The target was the POTRA domain of cell division protein FtsQ from Mycolicibacterium smegmatis.

Target sequence: MSARNVEVSGLAEIPQEEVLTAAAVAPGTPLLQVDTDAVAERVATIRRVATARVQREYPSTLKISIVER

Starting minibinder sequence: SRRTKRRLARRLVEAMRRHGVPELLKAGDPVAVLEAAMRLAEQVVADAGEEARDVSDPGDLVQIALDQMGLTEAVLEALER

The two are predicted to dock like this:
């Protein structure tokens, strides 16, 4: 099953679209094949992000949890 | 580390076999396979404590465990149907 949902939590001032852009998960990528550490590293490049954690929720959801600075 | 994830994935394989998870695939339910495997992976991570400190996503263990059991291709094919 491909990643149909990307859920972002922990946002305050950062727009969700900025996180989704940085995450750069191609639509249709099978969830089993997503490199969640790499996604977290890409999101963490956003200056206002203190930490980012990315987890799969099978069958189709990728969760991105943010702590803002 | 890769070595840590492989070690923990072996424990996940053992748990999956004990709980009959591969049989769910024979019943045609790949989503149930993934859901059960994920629950067990979360338990393996929780039980491992400090050893699993650098495992940010228990789903990595599921990926490796399915590969070790030779089930990955079958699960992906079943999900596409």
């Amino acid at each position: 099953m491909s990643a149909r949902n990307v859920e972002v939590s922990g946002l305050a001032e950062i727009p969700q679209e900025e996180v989704l852009t940085a995450a750069a998960v191609a639509p249709g990528t099978p969830l089993l094949q997503v490199d969640t550490d790499a996604v977290a590293e890409r999101v963490a490049t956003i200056r206002r992000v203190a930490t980012a954690r990315v987890q799969r929720e099978y069958p189709s959801t990728l969760k991105i949890s943010i702590v803002e600075r | 580390s890769r070595r840590t994830k492989r070690r923990l994935a072996r424990r996940l394989v053992e748990a999956m076999r004990r709980h009959g998870v591969p049989e769910l695939l024979k019943a045609g339910d790949p989503v149930a396979v993934l859901e059960a495997a994920m629950r067990l992976a979360e338990q393996v991570v929780a039980d491992a404590g400090e050893e699993a400190r650098d495992v940010s996503d228990p789903g990595d263990l599921v990926q490796i465990a399915l590969d070790q059991m030779g089930l990955t291709e079958a699960v992906l094919e079943a999900l596409e149907r």

All structures and binding outcomes described here were predicted by computer, and none was measured.

The first round made four swaps in the starting binder, which served as the initial template: D57Q, G59D, L66H and T72Y. The binder's loop residue Asp57 had hydrogen-bonded to target Thr36 and formed a salt bridge with target Arg56, while the backbone of Gly59, in helix 4, bonded to target Arg56 and Tyr58. Binder Leu66 had rested against target Leu32, which Thr72 only grazed. The combination underperformed in silico and was dropped. It had no reliable placement on the target. Losing the salt bridge or crowding the glycine site may have contributed, but no single swap could be blamed.

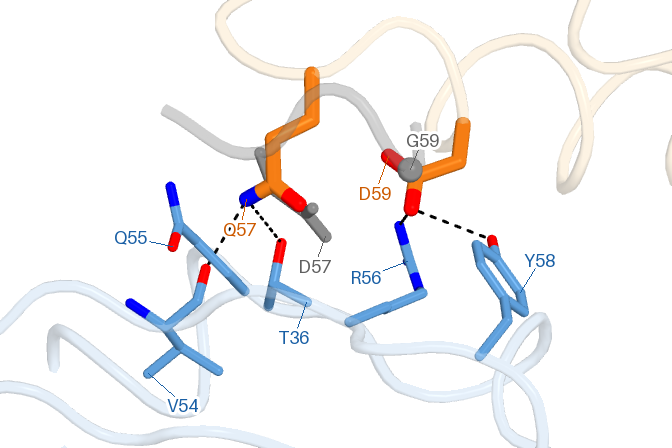
D57Q and G59D near target Thr36, Gln55, Arg56 and Tyr58, with old side chains in gray, new ones in orange and target residues in blue. Throughout, dashed lines are the polar contacts of just the one model drawn; some don't hold up in repeat predictions, and the text doesn't count them.

Round two combined K5H, D57F, L66G and L76G. Besides Asp57, these replaced the binder's Lys5, a helix 1 salt-bridge partner of target Asp37, and leucines in helices 4 and 5 that lay against target Leu32. This set was predicted to weaken binding, so the template stayed. The binding geometry was uncertain. Glycine removes nonpolar surface and tends to loosen helices, a plausible cost, although the swaps were not separated.

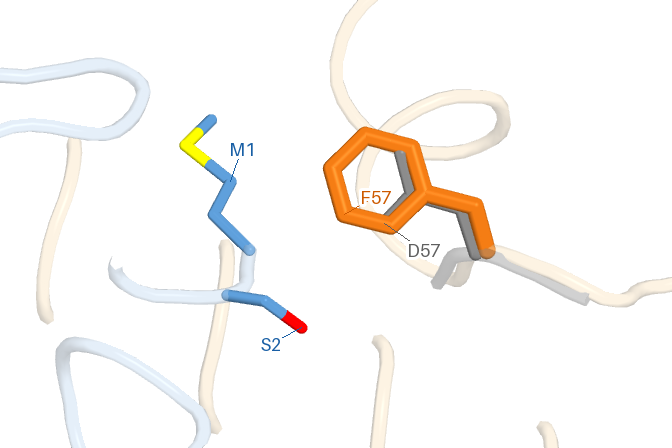
D57F with target Met1 and Ser2, the old binder superimposed on the new pose.

In round three, V31N put a polar amide in helix 3, where valine had leaned on target Pro59. The variant ranked about level with the template and was not kept. Its position on the target was unresolved, leaving open whether asparagine preserved the contact.

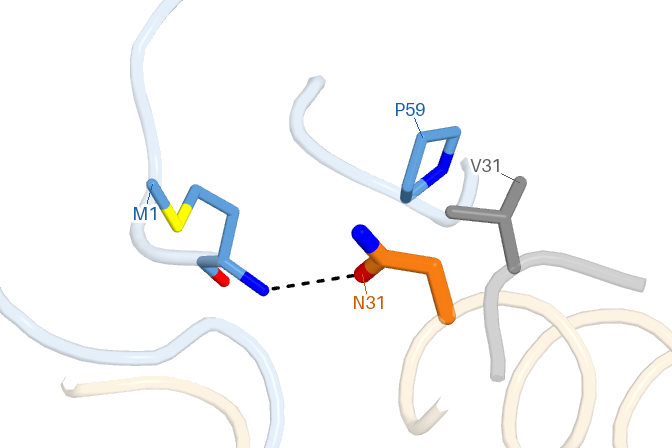
V31N beside target Met1 and Pro59.

Next came L79Y, at a helix 5 leucine that had touched target Met1. The swap was predicted to be tolerated, with no gain to justify keeping it. There may have been room for a ring so near the binder's end, but the modelled complex was too uncertain to show it.

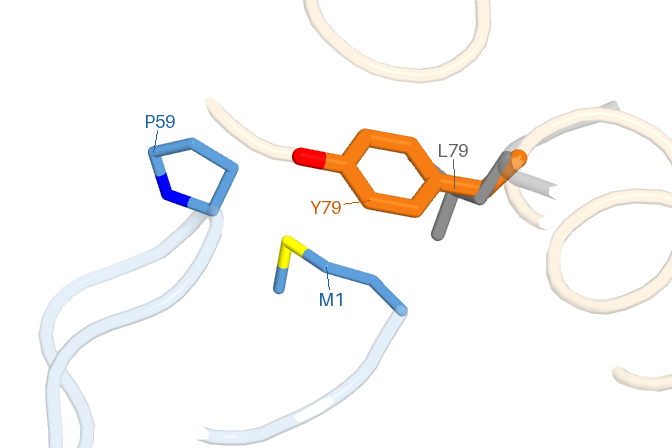
L79Y with target Met1 and Pro59.

Round five tried S56E in the binder's loop, where serine had hydrogen-bonded to target Asp37. Predicted binding hardly moved, and serine stayed. Glu56 made a backbone hydrogen bond to target Gln55 instead, and binder Leu76 picked up target Pro30. One polar contact may simply have substituted for another.

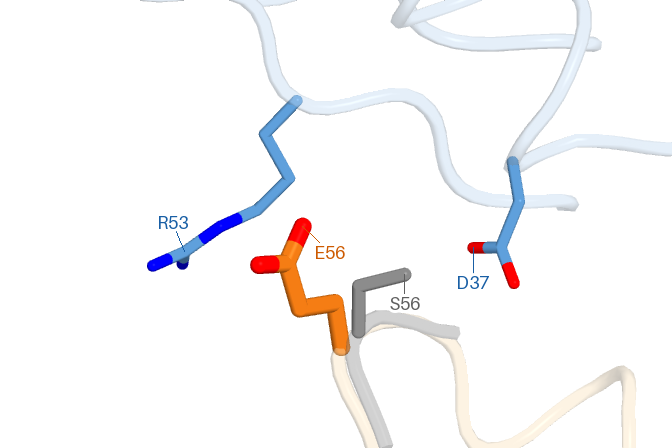
S56E near target Asp37 and Arg53.

In round six, D57V removed the binder aspartate that had engaged target Thr36, Gln55 and Arg56. The design performed much like the template in silico and was set aside. No dependable pose emerged to explain this. Valine cannot form a salt bridge, so the result cautioned against assuming that a well-connected residue was indispensable.

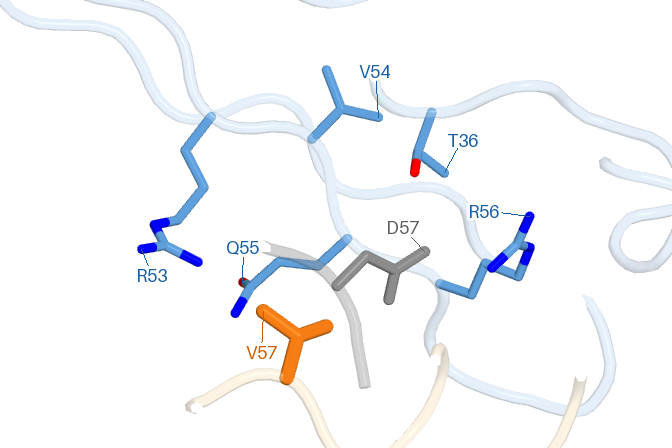
D57V among target Thr36, Arg53, Gln55 and Arg56.

Round seven made the swap Q63A in helix 4. The glutamine had pressed against target Leu32 and hydrogen-bonded to its backbone, as well as to target Arg56. Alanine was predicted to strengthen binding, and this design became the template. Ala63 only brushed target Leu32, Arg56 and Tyr58, while binder Leu76 gained contact with target Pro30. A small, helix-favoring side chain probably let the binder settle more comfortably. Burying an amide also costs its bonds to water, which glutamine's bonds to the target may not have repaid.

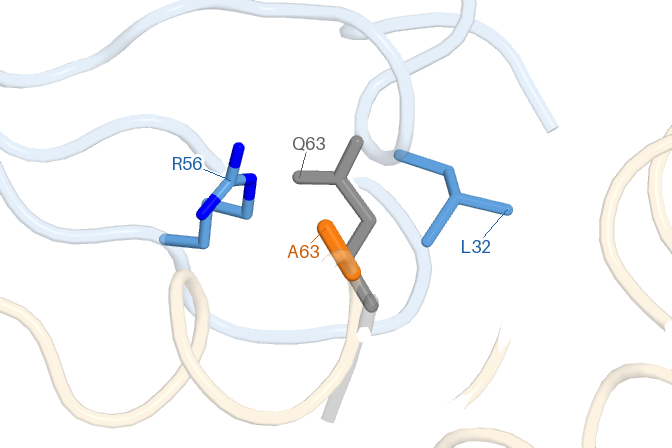
Q63A next to target Leu32 and Arg56.

In round eight, V62I enlarged the neighboring valine, which had sat against target Tyr58. The variant ranked far lower and was discarded. It could not be placed on the target with confidence. Isoleucine adds just one carbon, so the size of the loss suggested a close fit with little room to spare.

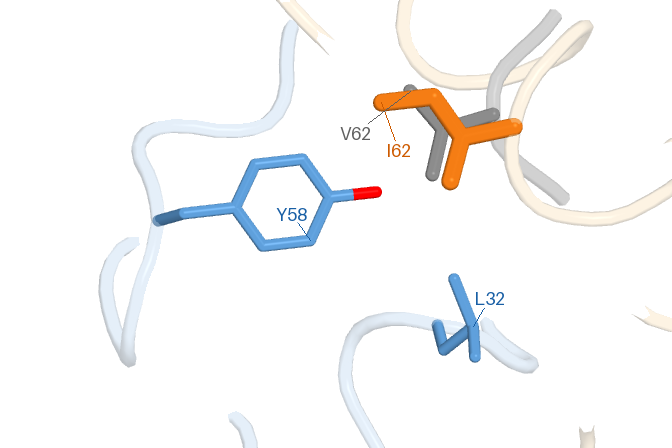
V62I with target Leu32 and Tyr58.

Round nine introduced L76M in helix 5, where leucine had contacted target Pro30, Leu32 and Gln33. The swap was predicted to be neutral and was not adopted. Methionine kept target Pro30 and Leu32 and exchanged Gln33 for Met1, which binder Glu80 now also reached. This patch seemed to accept either nonpolar side chain.

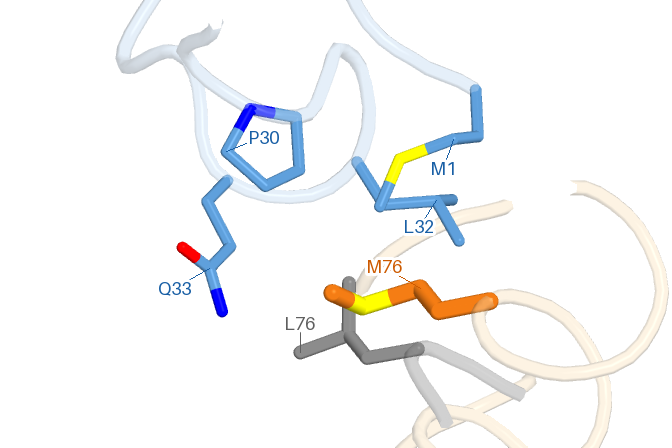
L76M among target Met1, Pro30, Leu32 and Gln33.

Round ten returned to the loop with S56R. In the current template, the serine lay against target Arg53. The ranking was essentially unchanged, and the template stood. The new arginine made backbone hydrogen bonds to target Arg53 and Gln55, and binder Val31 gained contact with target Met1. With both glutamate and arginine tolerated, charge appeared to matter little here.

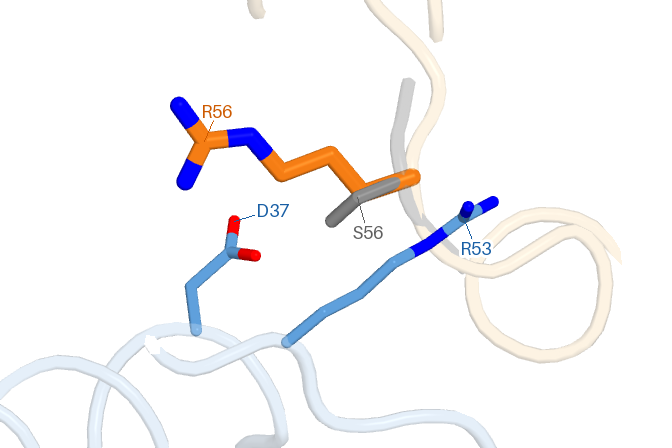
S56R near target Asp37 and Arg53.

In round eleven, K5R replaced the binder lysine that had paired with target Asp37. Arginine was predicted neither to boost nor to diminish binding, so lysine remained. The salt bridge survived, as suited another positive side chain. Elsewhere, binder Ser56 bonded to target Asp37, while Val31 lost target Pro59 and Leu76 lost target Gln33, shifts that may have balanced out.

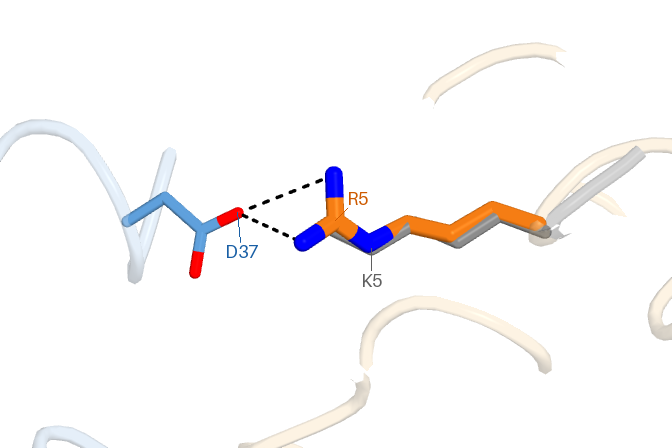
K5R beside target Asp37.

Round twelve tested E35I in helix 3, where glutamate had only skimmed target Pro59. The variant outperformed the template in silico and took its place. Ile35 made no consistent contact with the target, so contacts did not explain the gain. Removing a charge near a nonpolar patch, or steadying the binder's own fold, might have been responsible.

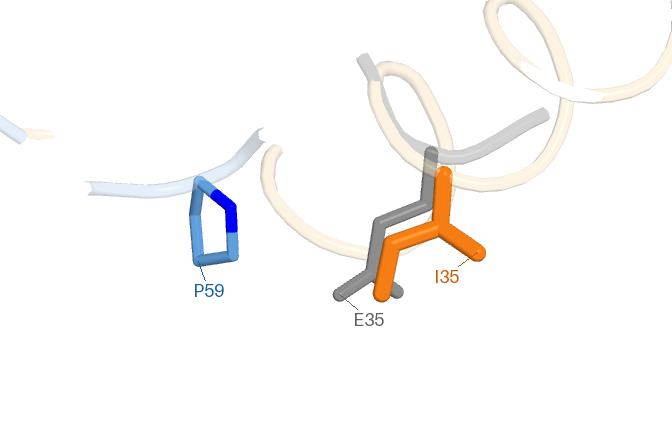
E35I with target Pro59.

Round thirteen brought E14S, A27R, E50D and S56N together. The first three positions, in helix 1, helix 2 and a loop, had no lasting contact with the target. Ser56 had hydrogen-bonded to target Asp37 and, through its backbone, to target Arg53. The design ranked slightly higher, and all four swaps entered the template. Asn56 made a backbone bond to target Gln55, binder Asp57 nestled against target Arg56, and the other new residues stayed out of the interface. The small gain could not be assigned to any one swap.

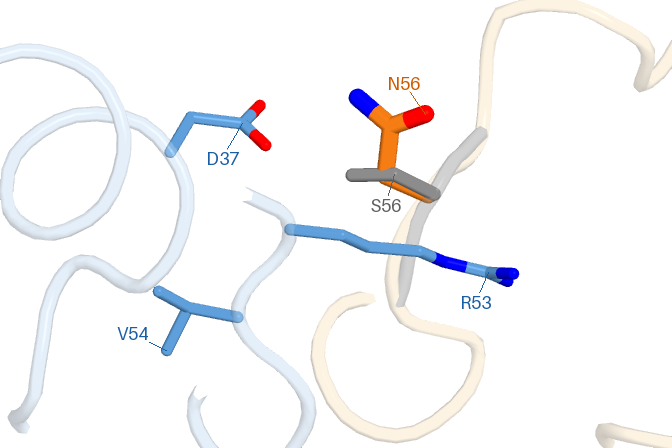
S56N near target Asp37, Arg53 and Val54.

In round fourteen, N56S reversed only the swap at the asparagine, whose backbone had bonded to target Gln55. The two designs ranked about equally, and Asn56 was retained. Serine recovered its bonds to target Asp37 and Arg53, while binder Asp57 lost its close packing with target Arg56. Asparagine alone was therefore unlikely to account for the previous round's slight gain.

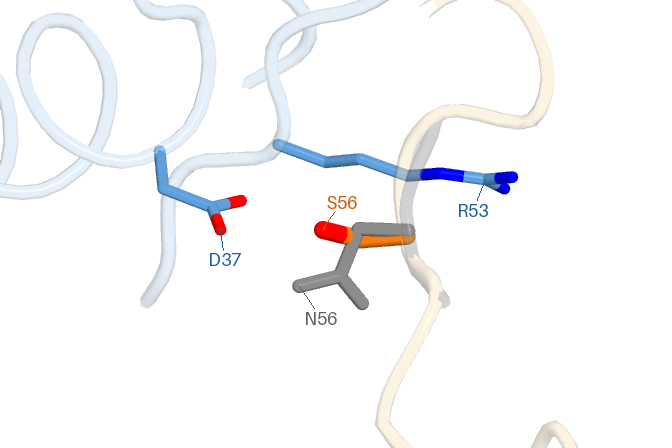
N56S with target Asp37 and Arg53.

Round fifteen was another reversal, A63Q, at the alanine that lightly touched target Leu32, Arg56 and Tyr58. Restoring glutamine was predicted to diminish binding, so alanine stayed. Gln63 again bonded to the backbone of target Leu32, and binder Asp60 gained a bond to target Thr36, but Leu76 lost target Pro30. This mirrored round seven and suggested that overall fit mattered more here than added hydrogen bonds.

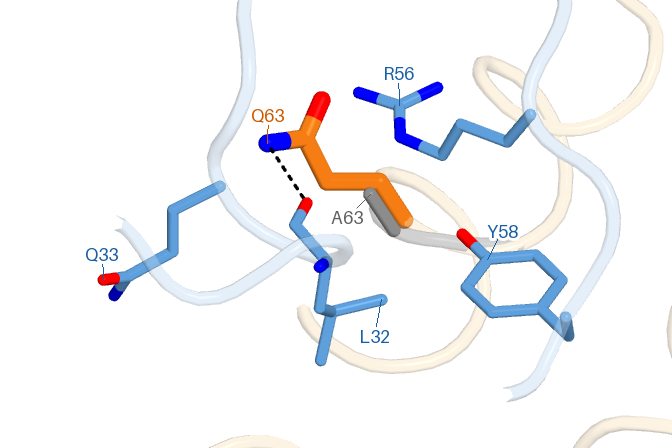
A63Q among target Leu32, Gln33, Arg56 and Tyr58.

Round sixteen applied V62I to the updated template, whose valine still rested on target Tyr58. The swap was predicted to be severely damaging and was rejected. Once more there was no trustworthy pose. A large loss in two backgrounds supported the inference that this site was sensitive to extra bulk.

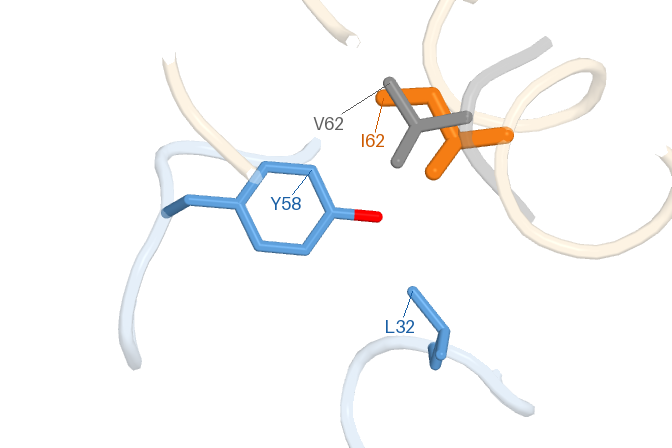
V62I beside target Leu32 and Tyr58.

In round seventeen, A63P placed proline in helix 4, where alanine had just reached target Leu32, Arg56 and Tyr58. It underperformed in silico, leaving the template unchanged. Pro63 lay against target Leu32, and binder Asn56 switched from target Gln55 to Arg53. Binder Lys5 lost its salt bridge to target Asp37, and Asp57 its hydrogen bond to target Thr36. Proline lacks the backbone hydrogen that helices use for bonding, so it may have distorted this segment despite being compact.

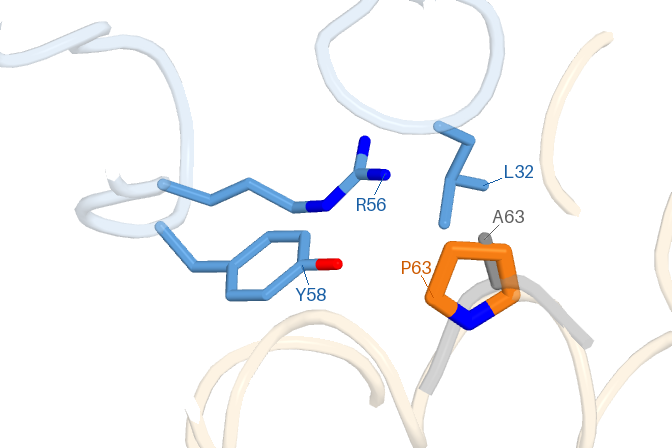
A63P with target Leu32, Arg56 and Tyr58.

The best design overall came from round thirteen and carried E14S, A27R, E35I, E50D, S56N and Q63A. It ranked far higher than the starting binder, with a predicted interface of moderate confidence.

Final sequence: SRRTKRRLARRLVSAMRRHGVPELLKRGDPVAVLIAAMRLAEQVVADAGDEARDVNDPGDLVAIALDQMGLTEAVLEALER

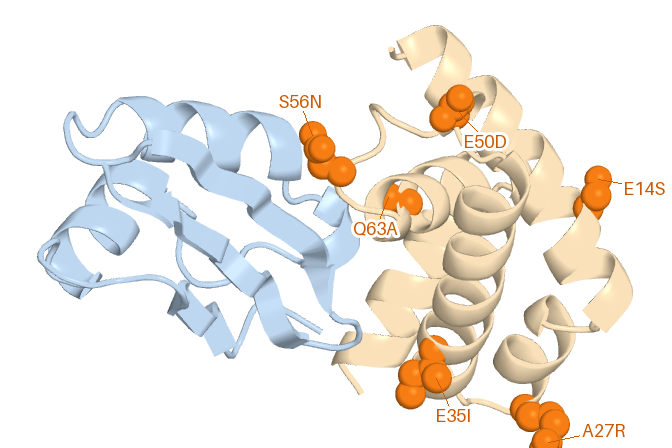
The whole final complex, with the target in pale blue, the binder in pale orange and side chains that differ from the start as orange spheres.

Taken together, the predictions favored a binder that covered target Leu32, Tyr58 and their surroundings with closely fitted nonpolar side chains. Binder Leu34, Met38 and Val62 met Tyr58, while Leu34, Leu66, Val75 and Leu76 met Leu32. Around them, binder Val31, Leu76 and Leu79 touched target Pro59, Pro30 and Met1, respectively. The clearest preferences lay in helix 4, with valine over isoleucine at 62 and alanine over glutamine or proline at 63. Isoleucine was also favored over glutamate at 35, and position 76 accepted leucine or methionine.

On the polar side, the favored design paired a positive residue at binder position 5 with target Asp37, and binder Asp57 and Asp60 with target Arg56. The backbone of binder Gly59 bonded to target Arg56 and Tyr58. Asp57 was not shown to be essential, Gly59 was never changed alone, and binder position 56 accepted varied polar or charged residues. The predictions argued most directly against extra bulk at 62 and a long polar or helix-breaking residue at 63. More tentatively, they disfavored stripping the polar contacts and the leucines around target Leu32 at the same time.